Mutating a nanobody against a ribbon-helix-helix protein

The target is a ribbon-helix-helix domain-containing protein from Alphaproteobacteria: MQSKLISRNVTVNGRRTSLRLENATWDALDQICECEKISVHELCSMIEGVRFGSSRTSTVRAFIVTYFRLAANRGEIEGGTANKALTAFMAN

The starting nanobody, numbered sequentially like the target, is: EVQLVESGGGLVQAGESLRLSCAASGSIVATNSFGWYRQPPGKQREGVAAIIIGDRLVYAESVKGRFAISKANAKNTVYLQMNSLRPEDTAVYYCKVNVDDDIYWGQGTQVTVSS

Structure prediction before any mutation:
Amino acid sequence: MQSKLISRNVTVNGRRTSLRLENATWDALDQICECEKISVHELCSMIEGVRFGSSRTSTVRAFIVTYFRLAANRGEIEGGTANKALTAFMAN
Amino acid sequence: EVQLVESGGGLVQAGESLRLSCAASGSIVATNSFGWYRQPPGKQREGVAAIIIGDRLVYAESVKGRFAISKANAKNTVYLQMNSLRPEDTAVYYCKVNVDDDIYWGQGTQVTVSS
């Protein structure tokens, strides 16, 4: 089984950069963006704002896991979960 | 070239308040994400509060309602107001800024809360 990284350009805090993530990881980010009604650029900028000890891609993956863990505990995905996930990620 | 200087730490009793300051070099407070982190004795550094894109405020659950992060763009300074302090808030507190994919830290300021 092979894990393919897909490169997409995103703007992070006004700077264009390239992220290489698995297709499933991109799908998860896009789902979060749809639920939170924000762009992938804004979401990645929010995640970058709380990054402190890991690479950008590692931080993004950890945020996604945190987001969906919170959603699963409630039994639903709802708007406003991004701020809770950022809060929980900072405490970790 | 980016420099962060924390101040305002000290020894206080449980229930008291402290205000930490982080003075930044250059005019970077208005346009960059800032955060306060702490390292309790014998533990890993953890996030406390942050101001991120769109001036959105993020707080660790353990400090929510007790701590407030703020900034003064004209003074190029970020603050952490810490109210109702508890012994478990004892830590070295660090200011952090994210600038162009890089992370910069201050030297840290000790906060000690006695019971």
């Amino acid at each position: 089984m092979q894990s393919k990284l897909i490169s997409r350009n995103v703007t992070v805090n006004g700077r264009r950069t390239s992220l290489r993530l698995e297709n499933a990881t991109w799908d998860a980010l896009d789902q979060i963006c749809e639920c939170e009604k924000i762009s992938v650029h804004e979401l990645c900028s929010m995640i970058e704002g709380v990054r402190f000890g890991s690479s950008r891609t590692s931080t993004v993956r950890a945020f996604i896991v945190t987001y969906f863990r919170l959603a699963a505990n409630r039994g639903e995905i709802e708007g406003g979960t991004a701020n809770k996930a950022l809060t929980a990620f900072m405490a970790n | 070239e980016v420099q962060l200087v924390e101040s305002g730490g000290g020894l206080v009793q449980a229930g008291e308040s402290l205000r930490l300051s982080c003075a930044a070099s250059g005019s970077i407070v208005a346009t960059n994400s800032f955060g306060w982190y702490r390292q309790p004795p014998g533990k890993q550094r953890e996030g406390v509060a942050a101001i991120i894109i769109g001036d959105r405020l993020v707080y660790a659950e353990s400090v929510k309602g007790r701590f407030a992060i703020s900034k003064a763009n004209a003074k190029n300074t970020v603050y952490l107001q810490m109210n109702s302090l508890r012994p478990e808030d004892t830590a070295v507190y660090y200011c952090k800024v994210n600038v162009d994919d890089d992370i910069y830290w201050g030297q840290g300021t000790q906060v000690t809360v006695s019971s």

All structures and outcomes here come from computed predictions, not measurements.

Q: Round 1 makes I52F/I53G in the binder's CDR2. Ile52 rests on the target's helical Met46 and Gly49, and Ile53 on its Ser45 and Met46. Where is the variant predicted to land relative to the baseline, the best design so far?

A: Far below it, with no reliable bound structure. Phenylalanine may crowd the helix, while glycine removes a packing side chain.

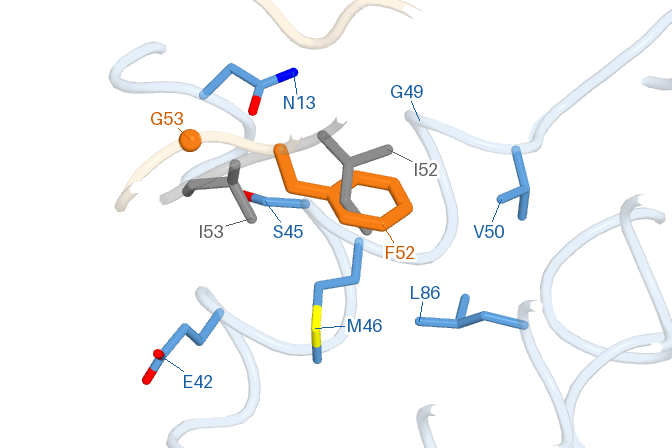
I52F/I53G near target Ser45, Met46 and Gly49, with old side chains gray, new ones orange and target residues blue. In every panel, a dashed line is a polar contact in that particular model; the text goes by what most predictions agree on, which may be fewer bonds.

Q: Round 2 tries T31I/I53V. Thr31 in CDR1 has no lasting target contact, while Ile53 touches the target's Ser45 and Met46. Does this hurt predicted binding?

A: No, it helps, and T31I/I53V joins the baseline. Ile31 makes no lasting contact either, Val53 keeps both partners, and the binder's Asn32 now reaches target Asn13. The smaller valine may let the loops settle closer, but either mutation could be responsible.

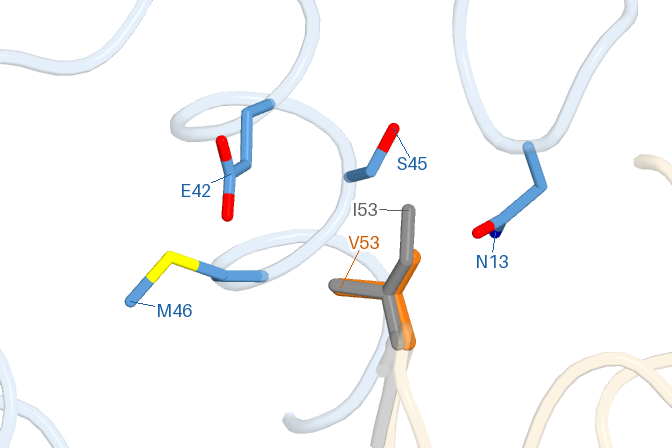
I53V beside target Asn13, Ser45 and Met46.

Q: Round 3 makes I52F/R56G/Y59E in CDR2. Ile52 and Arg56 both touch target Met46, Arg56 forms a salt bridge with target Glu42, and Tyr59's backbone hydrogen-bonds to target Thr87. What is the likely effect?

A: A large predicted loss in binding, with no dependable pose. Glycine cannot form the salt bridge, and Phe52 may again be too bulky.

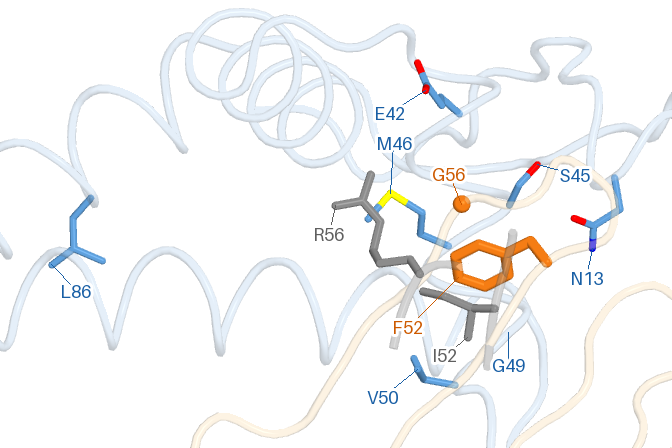
I52F and R56G near target Glu42, Met46 and Gly49.

Q: Round 4 tries N32W/N98Q/D101W. Asn32 touches target Asn13. In CDR3, Asn98 hydrogen-bonds to target Glu48's backbone, while Asp101 bonds through its backbone to target Arg51 and pairs with the target's Arg56. Would modelled binding be worse or better?

A: Better, and all three mutations are carried forward. Trp32 covers target Asn13, Arg15 and Glu48, Trp101 covers target Val12, Thr17, Glu48 and Arg56, and Gln98 hydrogen-bonds to Glu48. The binder's Ser33 gains packing and a hydrogen bond at target Gly49, while its Gly47, Ala50 and Val58 give up contacts with target Met90 or Leu86. Broad rings spanning the target's strand and helix plausibly outweigh these losses and the missing salt bridge, though no mutation is tested alone.

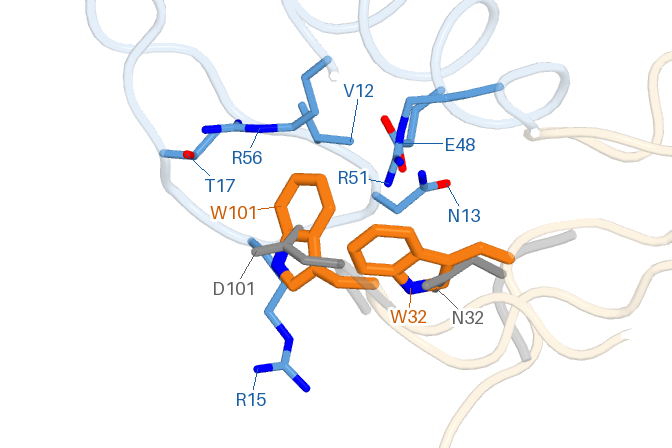
D101W and N32W among target Val12, Asn13, Arg15, Thr17, Glu48 and Arg56.

Q: Round 5 makes I52F/V53I, where Ile52 meets target Met46 and Gly49, and Val53 meets target Ser45 and Met46. Is the variant expected to retain less affinity than the baseline?

A: Yes, much less, and its placement is uncertain. The starting design accommodates Ile53, so Phe52 is the stronger suspect.

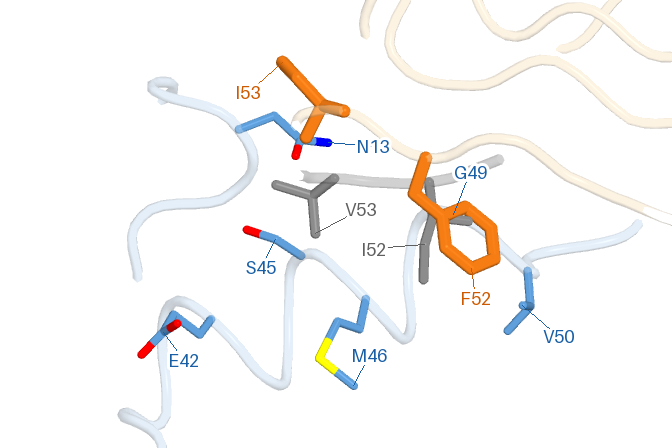
I52F/V53I beside target Ser45, Met46 and Gly49.

Q: Round 6 tries S33E/I52V. Both old residues lie against target Gly49, with Ser33 hydrogen-bonding to its backbone and Ile52 also touching target Met46. Where does the prediction place this variant?

A: Far below the baseline, without a convincing complex. Glutamate may bring too much bulk and charge near target Glu48, and valine may leave a gap.

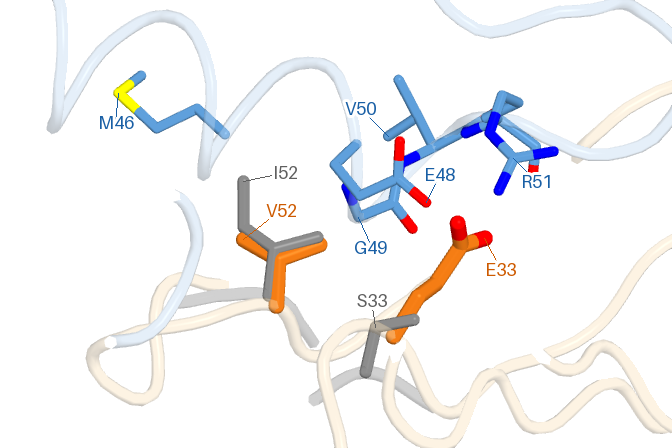
S33E/I52V overlaid on the baseline pose, near target Met46, Glu48 and Gly49.

Q: Round 7 makes W32T/I52A/R56F. Trp32 covers target Asn13, Arg15 and Glu48, Ile52 sits on the target helix, and the binder's Arg56 pairs with target Glu42. Does modelled binding suffer?

A: Yes, severely, and no trustworthy pose emerges. Shrinking two packing residues and removing a positive charge could each contribute.

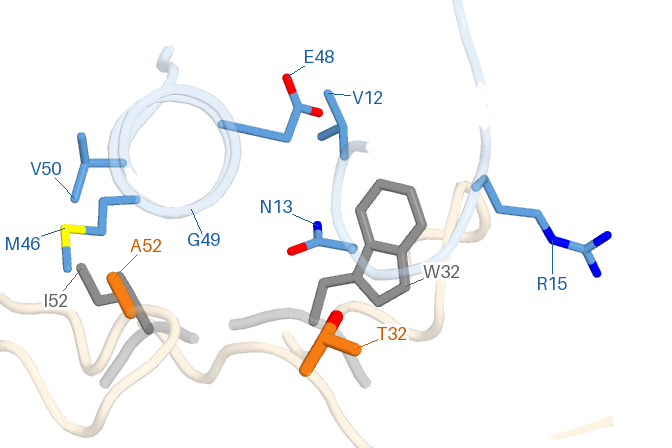
W32T and I52A near target Asn13, Arg15, Met46, Glu48 and Gly49.

Q: Round 8 tries A50D/I52V/I103Q. Ala50 in CDR2 only grazes target Val50, Ile52 touches target Met46 and Gly49, and Ile103 in CDR3 leans on target Arg51. What effect is expected?

A: A steep drop in predicted binding, with no clear docking. Aspartate beside a nonpolar valine may be costly, and the other mutations reduce hydrophobic surface.

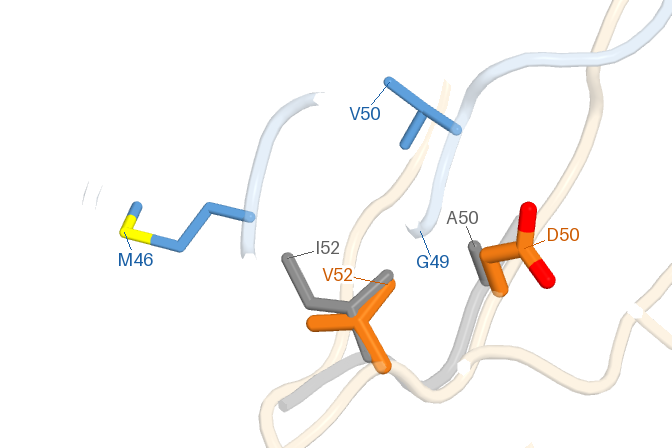
I52V and A50D overlaid on the baseline pose, near target Met46, Gly49 and Val50.

Q: Round 9 makes W32F/R56I/Q98T. Trp32 spans target Asn13, Arg15 and Glu48, Gln98 hydrogen-bonds to that glutamate, and the binder's Arg56 engages target Glu42 and Met46. Would computed binding be worse or better?

A: Much worse, with the complex unresolved. Phenylalanine offers a smaller ring, threonine may fall short of Glu48, and isoleucine cannot form a salt bridge.

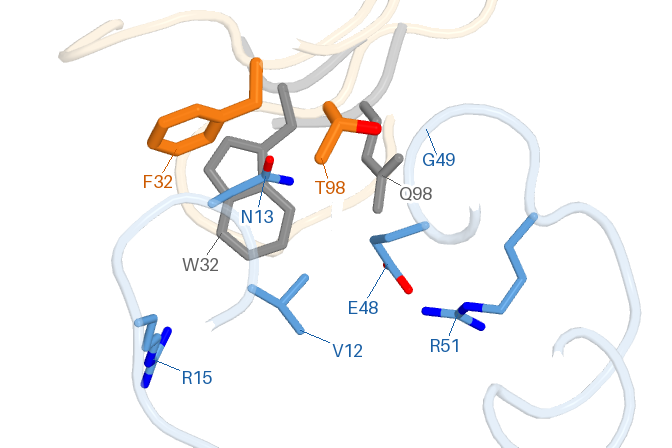
W32F and Q98T near target Asn13, Arg15 and Glu48.

Q: Round 10 tries W32H/V53I/Q98N. Trp32 touches target Asn13, Arg15 and Glu48, Val53 touches target Ser45 and Met46, and Gln98 bonds to Glu48. Does predicted affinity fall below the baseline's?

A: Yes, by a wide margin. Ile53 keeps both partners, but His32 holds only Asn13, and Asn98 just brushes Glu48. The binder's Trp101 trades Glu48 for target Arg15 and Arg16, and its Ser33 loses the bond to target Gly49. This suggests that reach at positions 32 and 98 helps secure the hold around Glu48.

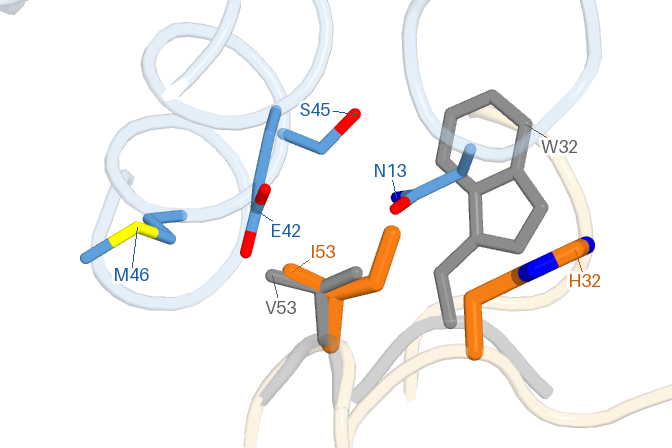
V53I and W32H near target Asn13, Ser45 and Met46, with the old binder overlaid on the new pose.

Q: Round 11 makes S33P/R56S. Ser33 hydrogen-bonds to target Gly49's backbone, and the binder's Arg56 contacts target Glu42 and Met46. How does the variant compare in the prediction?

A: It lands far below the baseline and has no reliable pose. Proline cannot donate a hydrogen bond, and serine lacks arginine's length and charge.

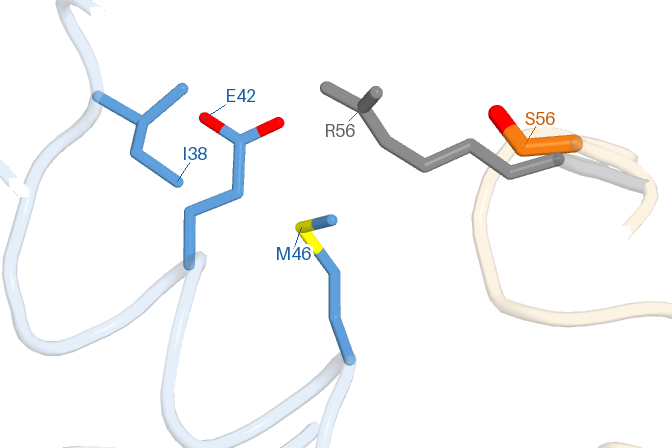
R56S overlaid on the baseline pose, near target Ile38, Glu42 and Met46.

Q: Round 12 tries S33D/R56S/I103L in the binder, whose old residues contact target Gly49, Glu42 with Met46, and Arg51, respectively. Does this harm predicted binding?

A: Yes, greatly, leaving the binding mode uncertain. Charged aspartate is a poor partner for a backbone carbonyl, and serine again cannot form the salt bridge. Leucine's share is unknown.

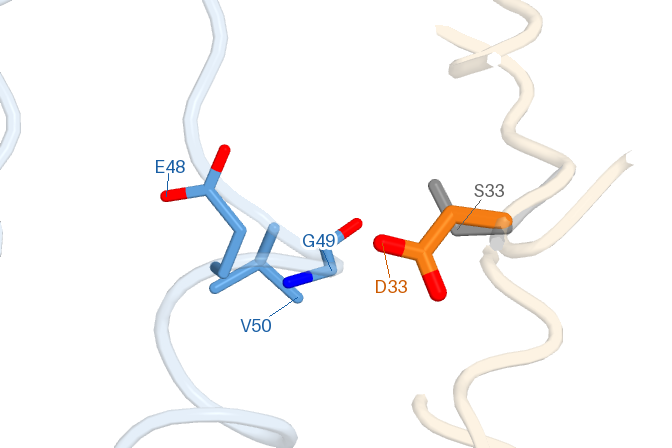
S33D overlaid on the baseline pose, near target Glu48, Gly49 and Val50.

Q: Round 13 makes S33H/I52N/V53S. Together, Ser33, Ile52 and Val53 cover the target helix at Ser45, Met46 and Gly49. What is the likely result?

A: A major predicted loss, with no credible placement. Two polar replacements probably suit the oily methionine poorly, and histidine may crowd Gly49.

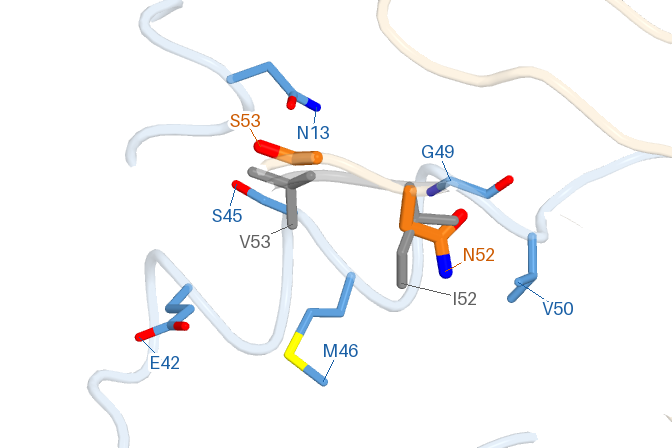
V53S and I52N overlaid on the baseline pose, near target Ser45, Met46 and Gly49.

Q: Round 14 tries I52V/K96R/Q98P. Ile52 rests on the target helix, Lys96 in CDR3 hydrogen-bonds to the backbone of target Gly49 and Arg51, and Gln98 bonds to target Glu48. Would this weaken or strengthen modelled binding?

A: It weakens it sharply, and the pose is unreliable. Arginine's broad tip may not fit lysine's site, proline cannot replace glutamine's bond, and valine trims the packing.

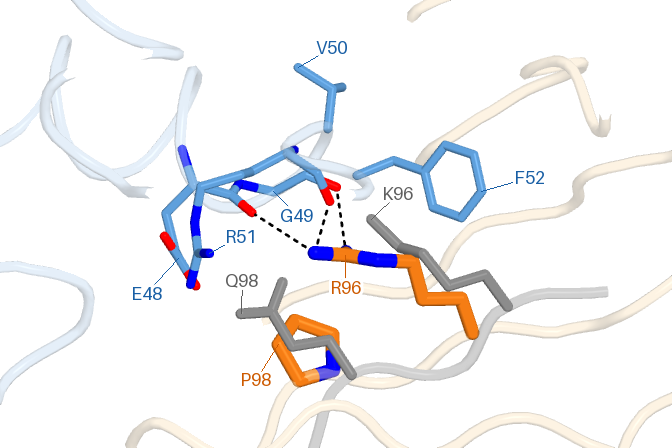
K96R and Q98P near target Glu48, Gly49 and Arg51.

Q: Round 15 makes W32R/K96L. Trp32 lies on target Asn13, Arg15 and Glu48, and Lys96 bonds to the target backbone at Gly49 and Arg51. Is less affinity expected?

A: Yes, far less, with no well-defined complex. The new arginine may repel Arg15, and leucine's side chain cannot donate hydrogen bonds.

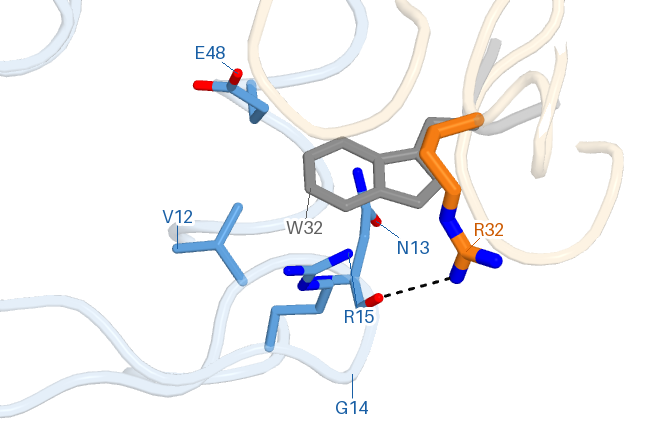
W32R near target Asn13, Arg15 and Glu48.

Q: Round 16 tries R56K/I103M. The binder's Arg56 pairs with target Glu42 and touches target Met46, while Ile103 rests on target Arg51. Where is the variant predicted to land?

A: About level with the baseline, which stays unchanged. Lys56 and Met103 preserve those contacts, apparently because they offer similar chemistry. The binder's Val58 gains contact with target Val50, while Lys96 loses its bond to target Gly49.

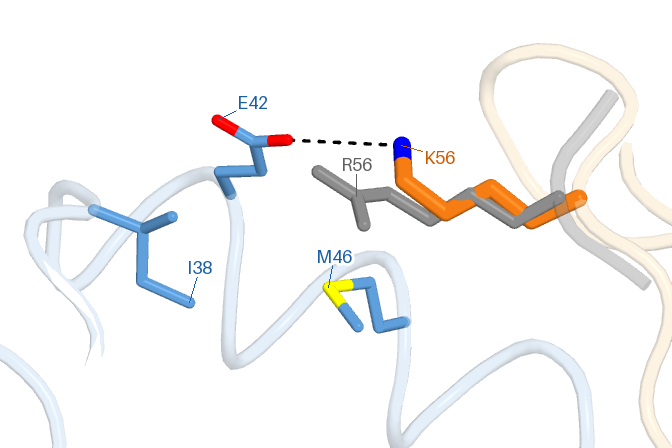
R56K near target Ile38, Glu42 and Met46.

Q: Round 17 makes W32H/I52P/K96R. Trp32 spans target Asn13, Arg15 and Glu48, Ile52 meets target Met46 and Gly49, and Lys96 bonds to the target backbone. Does computed binding suffer?

A: Yes, heavily, and no pose is dependable. Histidine covers less surface, proline may distort CDR2, and arginine may fit poorly.

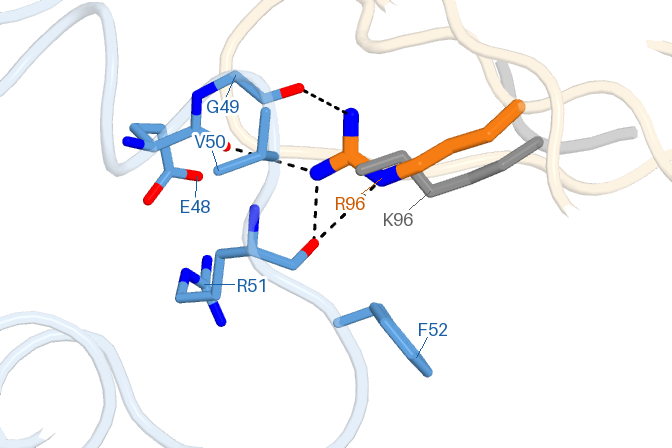
K96R near target Gly49, Arg51 and Phe52.

Q: Round 18 tries I52Y/D100E. Ile52 touches target Met46 and Gly49, and Asp100 in CDR3 forms a salt bridge with target Arg15. What effect is likely?

A: A large drop in predicted binding, without a convincing pose. Tyrosine may be too bulky, as suspected for phenylalanine, though glutamate's extra length could also matter.

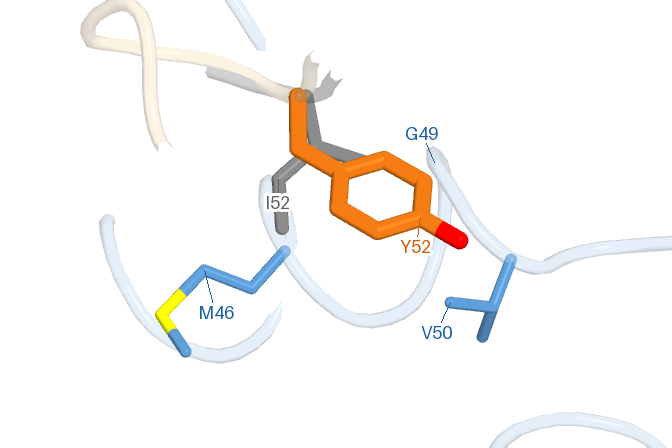
I52Y near target Met46, Gly49 and Val50.

Q: Round 19 makes S33E/R56K/D100E. Ser33 bonds to target Gly49, while the binder's Arg56 and Asp100 pair with target Glu42 and Arg15, respectively. Would modelled binding be worse or better?

A: Far worse, with placement again uncertain. Lys56 is tolerated in round 16, so suspicion falls on the glutamates, especially the one replacing the small serine.

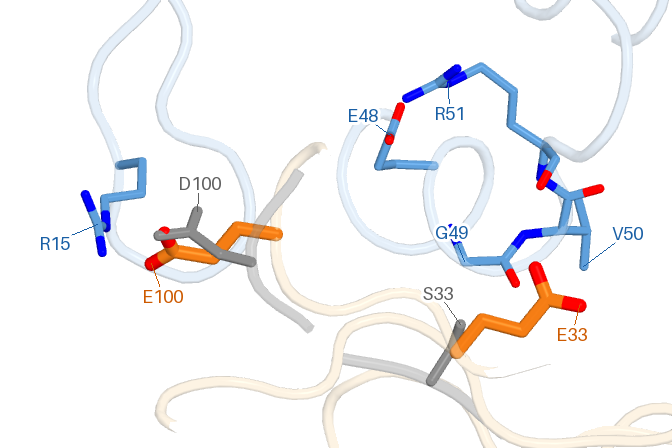
S33E and D100E overlaid on the baseline pose, near target Arg15, Glu48 and Gly49.

The best design overall comes from round 4 and carries T31I/N32W/I53V/N98Q/D101W. It is predicted to bind far better than the start, with moderate confidence in its interface. Its sequence is: EVQLVESGGGLVQAGESLRLSCAASGSIVAIWSFGWYRQPPGKQREGVAAIIVGDRLVYAESVKGRFAISKANAKNTVYLQMNSLRPEDTAVYYCKVQVDWDIYWGQGTQVTVSS

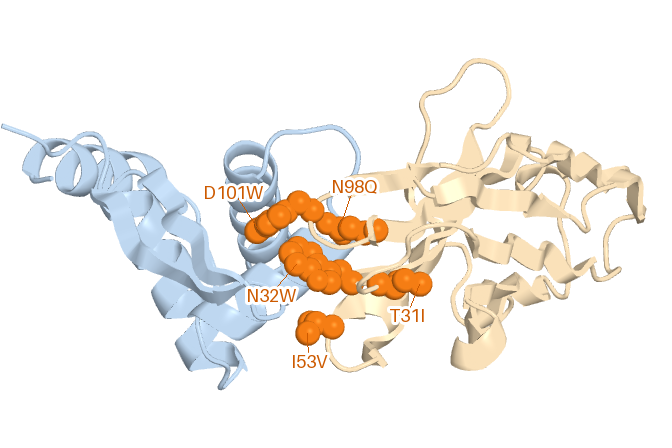
The final complex, with the target pale blue, the binder pale orange and side chains that differ from the start as orange spheres.

The predictions favor a binder that grips the target's helix and neighboring strand together. On the helix, they favor branched hydrophobic Ile52 and Val53 over Ser45, Met46 and Gly49, a small Ser33 against Gly49, and arginine or lysine at binder position 56 facing Glu42. Toward the strand, they favor broad tryptophans at 32 and 101, with Asp100 opposite target Arg15. Gln98 reaches target Glu48, and Lys96 donates hydrogen bonds to the target backbone. Isoleucine or methionine at 103 rests on target Arg51, while framework Tyr37 and Trp105 cover target Phe52.

The predictions argue against replacing the binder's Ile52, Ser33 or Lys96, shrinking its Trp32 or Gln98, or removing its positive charge at 56. Because every round combines mutations, these preferences for individual positions remain inferences.